# Minibinder mutations against peptidase inhibitor family I36

The target was a peptidase inhibitor family I36 protein from Cellulomonas uda.

Target sequence: MPALALADSGDGKTACNVGEICFARDDATVRYQKHFWYGASHDNYYFWDTVENDPDGSELKNNADQVRNRDRTCDVKVIDDRGLLPDDVQTIPNNGVWTPLKDSVDNENDRHERVC

Starting minibinder: DSASDQKKQKLHEKIMAFIEKDPKVAAKLVEIAIKKGFKNPAIFASKMMAILAMLKSGNYNANKADEYIHEILEAATDEELEILLKALQ

All structures and binding changes described here were predicted by a model, not measured.

## K8V/Q9V

K8V/Q9V, in binder helix 1, was computed to be strongly unfavorable. K8 had rested against target Y38, despite the like charge of target R114 nearby, and Q9 against target F36 and Y38. The mutant could not be placed reliably on the target. Short, branched valines may have lacked the reach and also suited the helix less well.

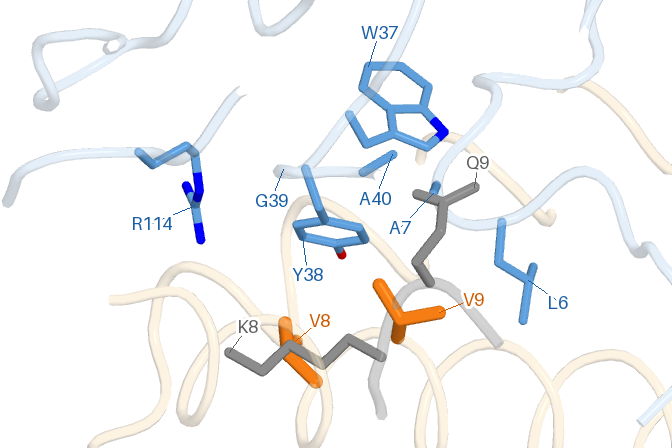
K8V/Q9V near target W37, Y38 and R114, with old side chains in gray, new ones in orange and target residues in blue. Only one of the repeated predictions is pictured each time, with dashes for its possible hydrogen bonds; the text counts only contacts that most of the models share.

## Q9N/E74K

With Q9N/E74K, the modelled interaction got much weaker. The shorter N9 kept target Y38 and hydrogen-bonded to the target G39 backbone, but lost target F36. In helix 4, K74 gave up the salt bridge from E74 to target R114, as expected for a charge reversal. Either loss could have contributed.

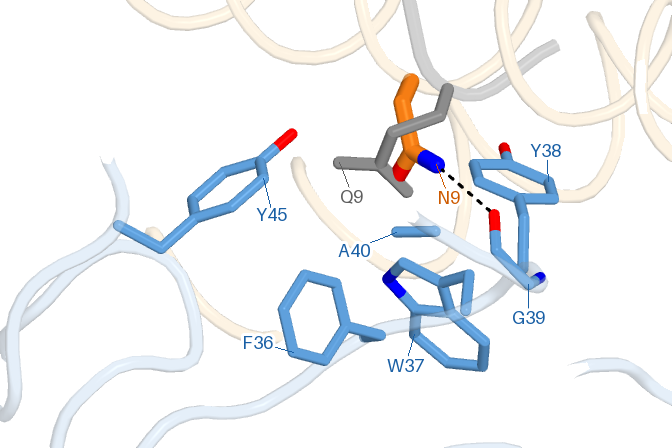
Q9N beside target F36, Y38 and G39.

## D5S/E74D

D5S/E74D was computed to be highly unfavorable. D5 in helix 1 and E74 had both formed salt bridges with target R114, and neither bridge survived. S5 still lay against target G39 but lost the backbone hydrogen bond there, while D74 kept its charge but seemed too short to use it.

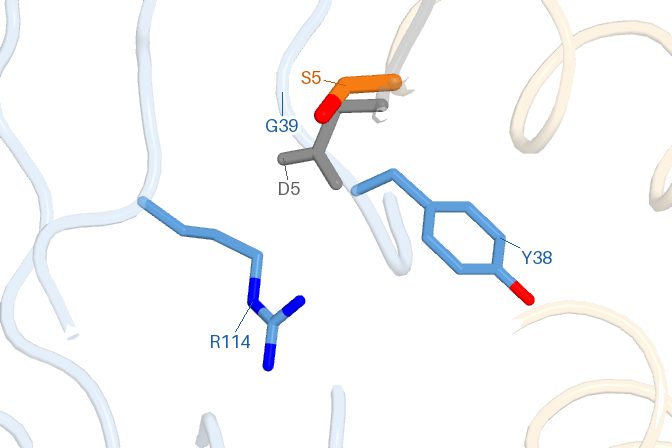
D5S with target Y38, G39 and R114.

## E13G/L73R

E13G/L73R greatly weakened the modelled interaction. In helix 1, G13 traded the glutamate's hydrogen bond and packing with target Y45 for a backbone bond to target S9. R73 in helix 4 still met target Y38, but the binder shifted, parting its H12 from that ring and its E74 from target R114. Glycine may also have loosened the helix.

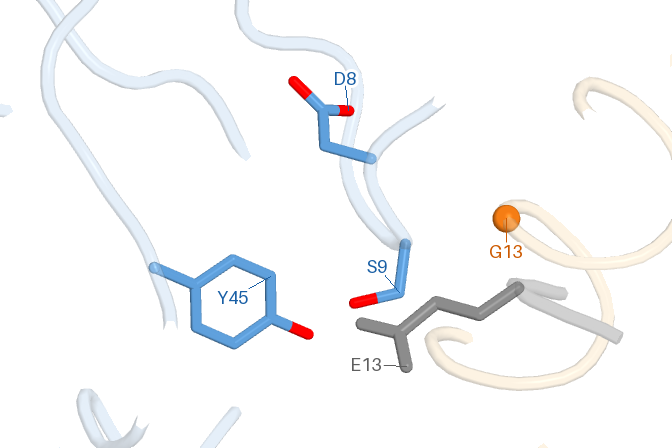
E13G near target D8, S9 and Y45.

## S2N/N63Y

S2N/N63Y was computed to be favorable and replaced the starting design as the running best. Early in helix 1, N2 settled against target E113, which serine had only grazed. In helix 4, Y63 exchanged a hydrogen bond to the target G12 backbone for packing against target L6 and S9. Both larger side chains plausibly added contact surface.

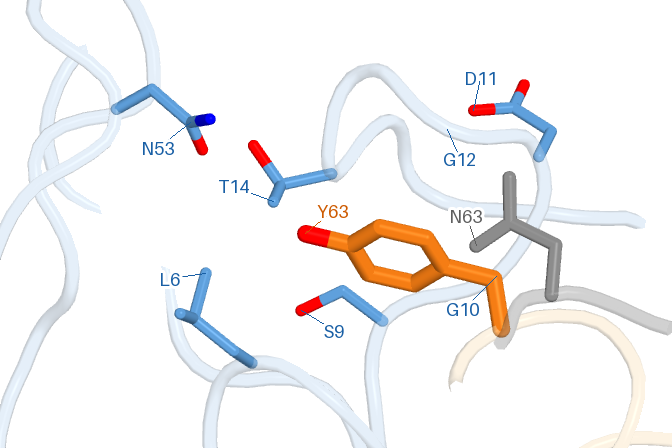
N63Y among target L6, S9 and G12.

## E13K/E74V

The modelled interaction became far weaker with E13K/E74V. K13 lost the hydrogen bond to target Y45, V74 could not pair with target R114, and the binder moved. Removing the charge of E74 from near target D71 apparently did not compensate.

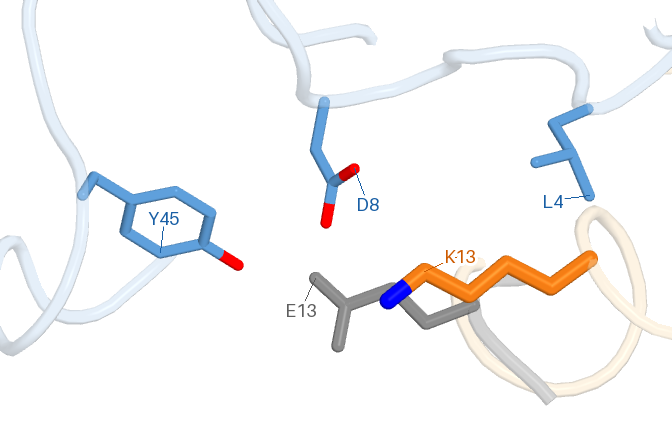
E13K with target L4, D8 and Y45.

## Q9L/H70I

Q9L/H70I was computed to be unfavorable. L9 contacted target S9, W37 and Y38 but could not make the hydrogen bond to target Y45 that Q9 had in the running best. In helix 4, H70 had spanned target W37 and Y38, whereas I70 reached only W37. The binder shifted, suggesting that hydrophobic bulk alone did not reproduce the fit.

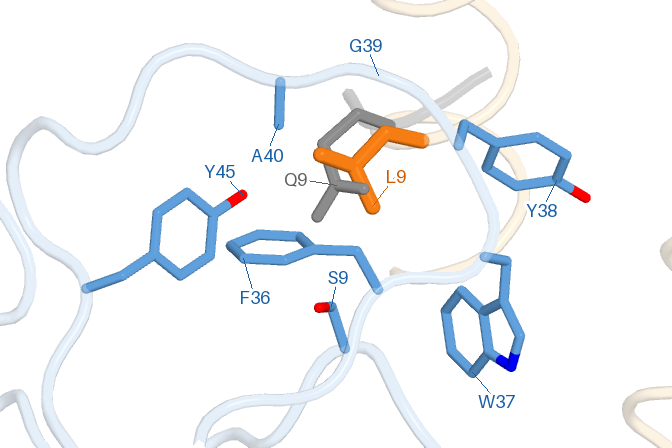
Q9L near target S9, W37, Y38 and Y45.

## D5F/Y63N

D5F/Y63N made the modelled interaction much weaker. F5 kept none of the aspartate's contacts with target Y38, G39 and R114, and N63 only brushed target D11. In the altered pose, binder N2 also left target E113. An aromatic ring at position 5 probably offered little to a site built around a charge and a backbone hydrogen bond.

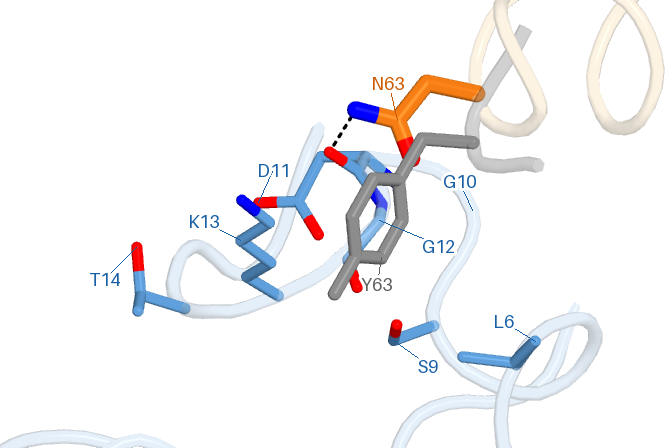
Y63N beside target L6, S9 and D11.

## Y63F/E74Q

The Y63F/E74Q mutant was computed to be unfavorable. F63 retained target L6 and S9 and spread along the adjoining loop, while neutral Q74 made no lasting contact. Since the ring still packed well, the missing salt bridge to target R114 was the likelier cause, though the tyrosine hydroxyl may also have mattered.

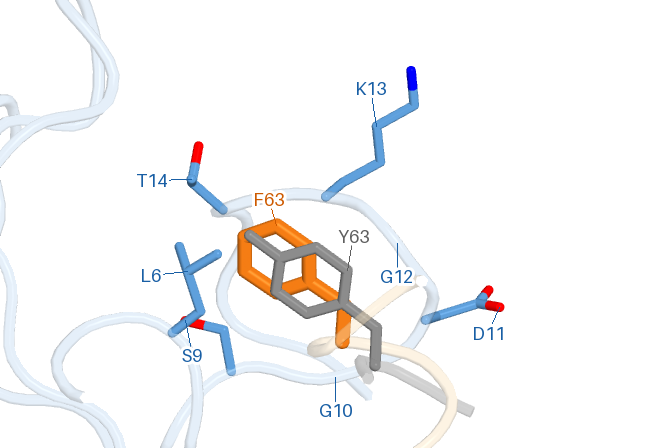
Y63F with target L6 and the stretch from S9 to T14.

## D5A/E13A

D5A/E13A was computed to be very unfavorable, and no reliable binding arrangement emerged. The alanines removed two polar attachments of helix 1, from D5 to target G39 and R114 and from E13 to target Y45. Alanine suits helices, so lost contacts were a more plausible explanation than a damaged fold.

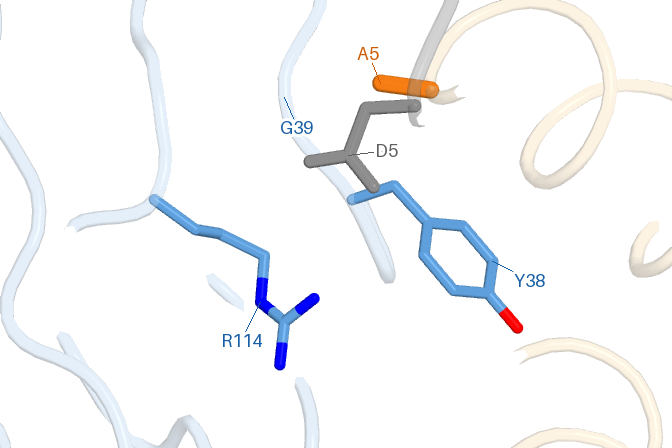
D5A near target Y38, G39 and R114.

## H12F/Y63I

With H12F/Y63I, the modelled interaction weakened sharply. H12 in helix 1 had both touched and hydrogen-bonded to target Y38. Phenylalanine, whose ring cannot form that bond, lay against target S9 and W37 instead. The binder repositioned, with I63 meeting target N17 rather than target L6 and S9.

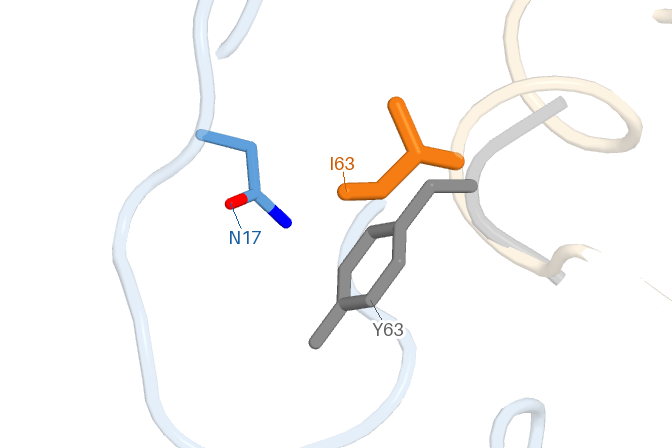
Y63I beside target N17, with the old binder overlaid on the new pose.

## Q9Y/Y63S

Q9Y/Y63S was computed to be strongly unfavorable. Y9 preserved the contacts with target Y38 and Y45, but the small S63 lost the packing against target L6 and S9. As the binder shifted, its E13 left target Y45 and its D5 stopped packing against target G39. Extra bulk at position 9 or missing bulk at 63 could have driven the move.

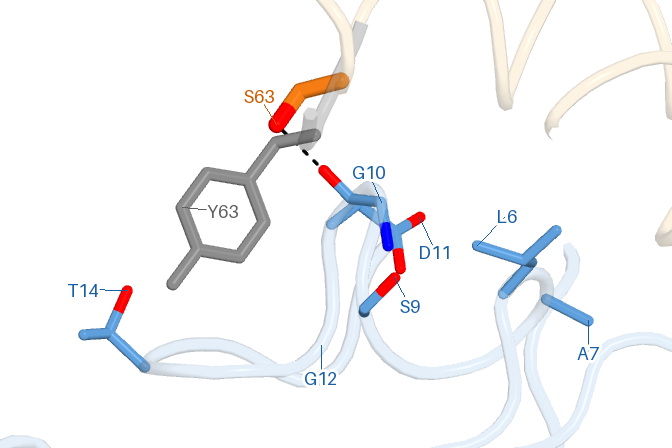
Y63S near target L6, S9 and D11.

## N2G/I69V

N2G/I69V left the modelled interaction essentially unchanged and was not carried forward. G2 lost the contact with target E113, and V69 in helix 4 skimmed target Y38 just as isoleucine had. The N2 contact therefore looked dispensable, hinting that Y63 had mattered more in S2N/N63Y.

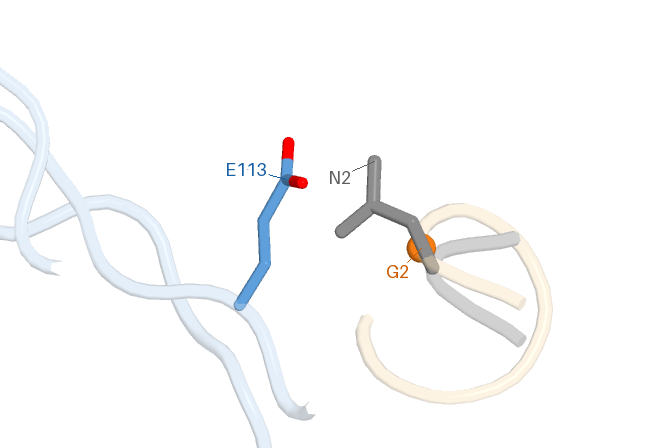
N2G with target E113.

## S4T/L52K

The modelled interaction got stronger with S4T/L52K, which became the running best. Neither position 4 in helix 1 nor position 52 in helix 3 had a persistent target contact before or after. Binder Q9 regained its packing against target F36, but the contacts did not explain how these mutations helped.

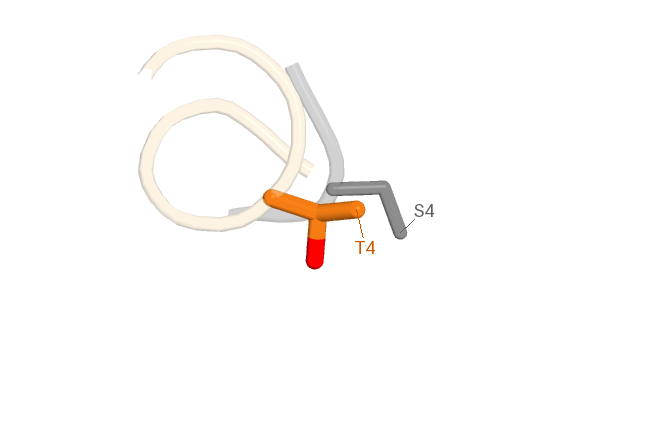
S4T, with no target residue close enough to be drawn.

## L73M/E74D

L73M/E74D was computed to be unfavorable. M73 lay more fully against target Y38 than leucine had, but D74 lost the salt bridge to target R114, again suggesting that aspartate was too short. Binder Y63 and H70 also came away from target W37, and Y63 lost a hydrogen bond to the target V18 backbone that it made in the running best.

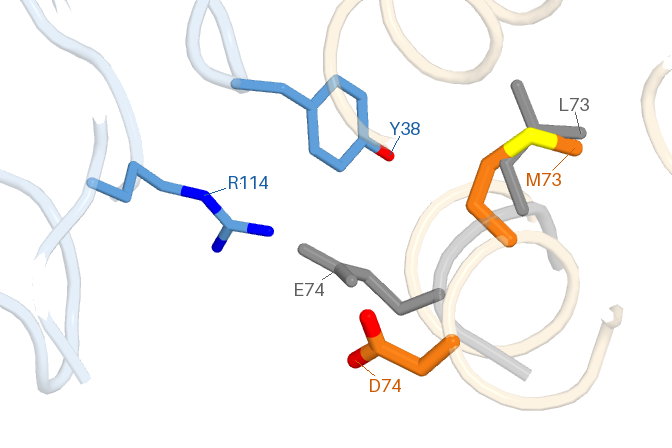
L73M/E74D beside target Y38 and R114.

## D66S/I69E

D66S/I69E, both in helix 4, left the modelled interaction far weaker. S66 removed a negative charge near target E20 and hydrogen-bonded to target W37. However, E69 found no partner, and binder H12 lost its hold on target Y38. A charge in place of isoleucine may have disturbed the helix packing that positioned H12.

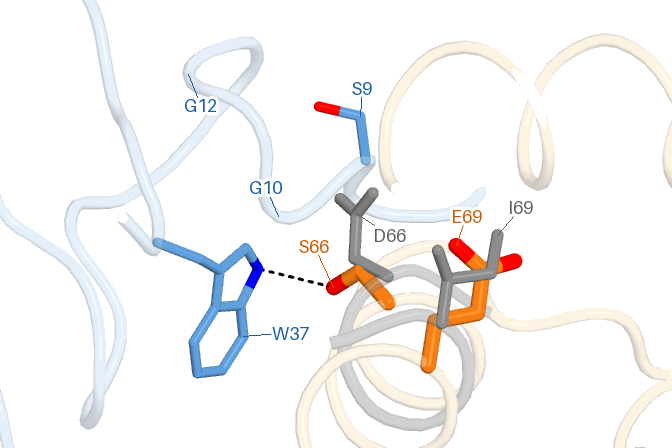
D66S/I69E near target S9, G12 and W37.

## K8Q/E74M

K8Q/E74M was computed to be highly unfavorable, and the model found no dependable placement for the binder. The mutations replaced a lysine that had lain along target Y38 and a glutamate that had paired with target R114. Any relief of repulsion between binder K8 and that arginine was apparently outweighed.

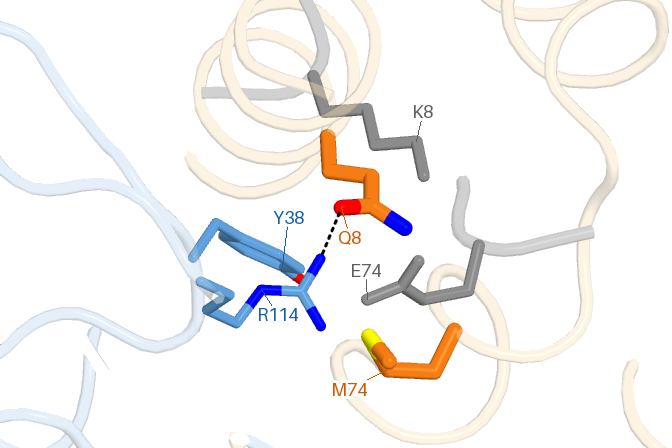
K8Q/E74M with target Y38 and R114.

## D66S/E74I

The modelled interaction got weaker with D66S/E74I. S66 again hydrogen-bonded to target W37, while nonpolar I74 lost the bridge to target R114. The setback was smaller than with D66S/I69E, suggesting that, alongside S66, a charge at position 69 cost more than isoleucine at 74.

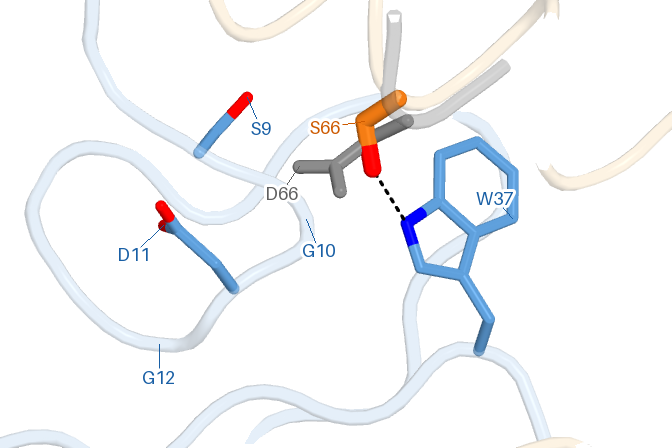
D66S beside target D11, G12 and W37.

## Q6D/E20K

Q6D/E20K, both in binder helix 1, was computed to be favorable and became the running best. Q6 had only grazed target G39, whereas D6 hydrogen-bonded to the target S41 backbone, a role that suits a short carboxylate. Binder Q9 also gained a bond to the target Y38 backbone. K20 made no lasting target contact, though an indirect contribution could not be excluded.

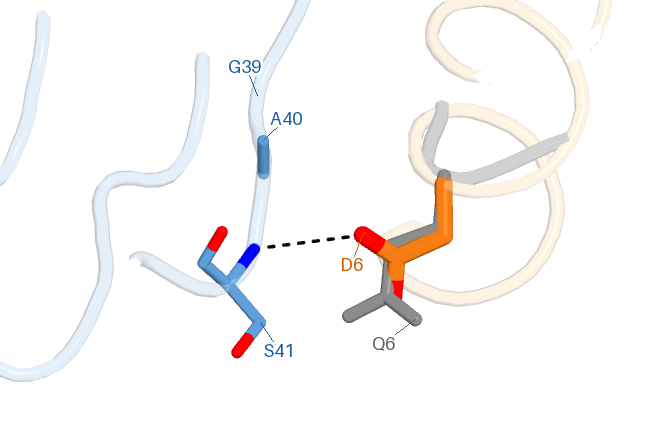
Q6D near target G39, A40 and S41.

## S2N/S4T/Q6D/E20K/L52K/N63Y

The overall best design combined S2N/N63Y, S4T/L52K and Q6D/E20K. Its modelled interaction was far stronger than that of the starting design, and its interface was predicted with confidence.

Final sequence: DNATDDKKQKLHEKIMAFIKKDPKVAAKLVEIAIKKGFKNPAIFASKMMAIKAMLKSGNYNAYKADEYIHEILEAATDEELEILLKALQ

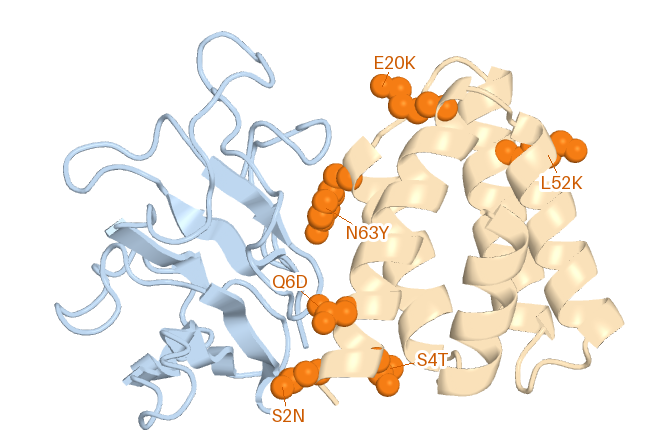
The whole final complex, with the target in pale blue, the binder in pale orange and side chains that differ from the start as orange spheres.

## What the predictions favored

The predictions favored a binder whose helices 1 and 4 surrounded target W37 and Y38 with side chains able to both pack and hydrogen-bond. In the final design, binder H12 and H70 touched both rings and bonded to target Y38, while Q9 bonded to the backbone of that loop. Binder K8 and L73 added aliphatic surface against the tyrosine.

Around this center, the favored binder residues were acidic: aspartate at 5 and the longer glutamate at 74 for target R114, glutamate at 13 for target Y45, and aspartate at 6 for the target S41 backbone. Binder E67 also paired with target R72, though it was never mutated. Position 63 did best with tyrosine, which ended up against target N17 and W37 and bonded to the target V18 backbone. Position 2 appeared tolerant.

The predictions argued against removing the acids at binder positions 5, 13 and 74, shortening E74, replacing Q9 or either histidine with a purely hydrophobic residue, shrinking Y63, or putting a charge at position 69. Every mutant carried two mutations, so these preferences were inferences. The most consistent concerned E74: every mutant that replaced it was computed to be unfavorable.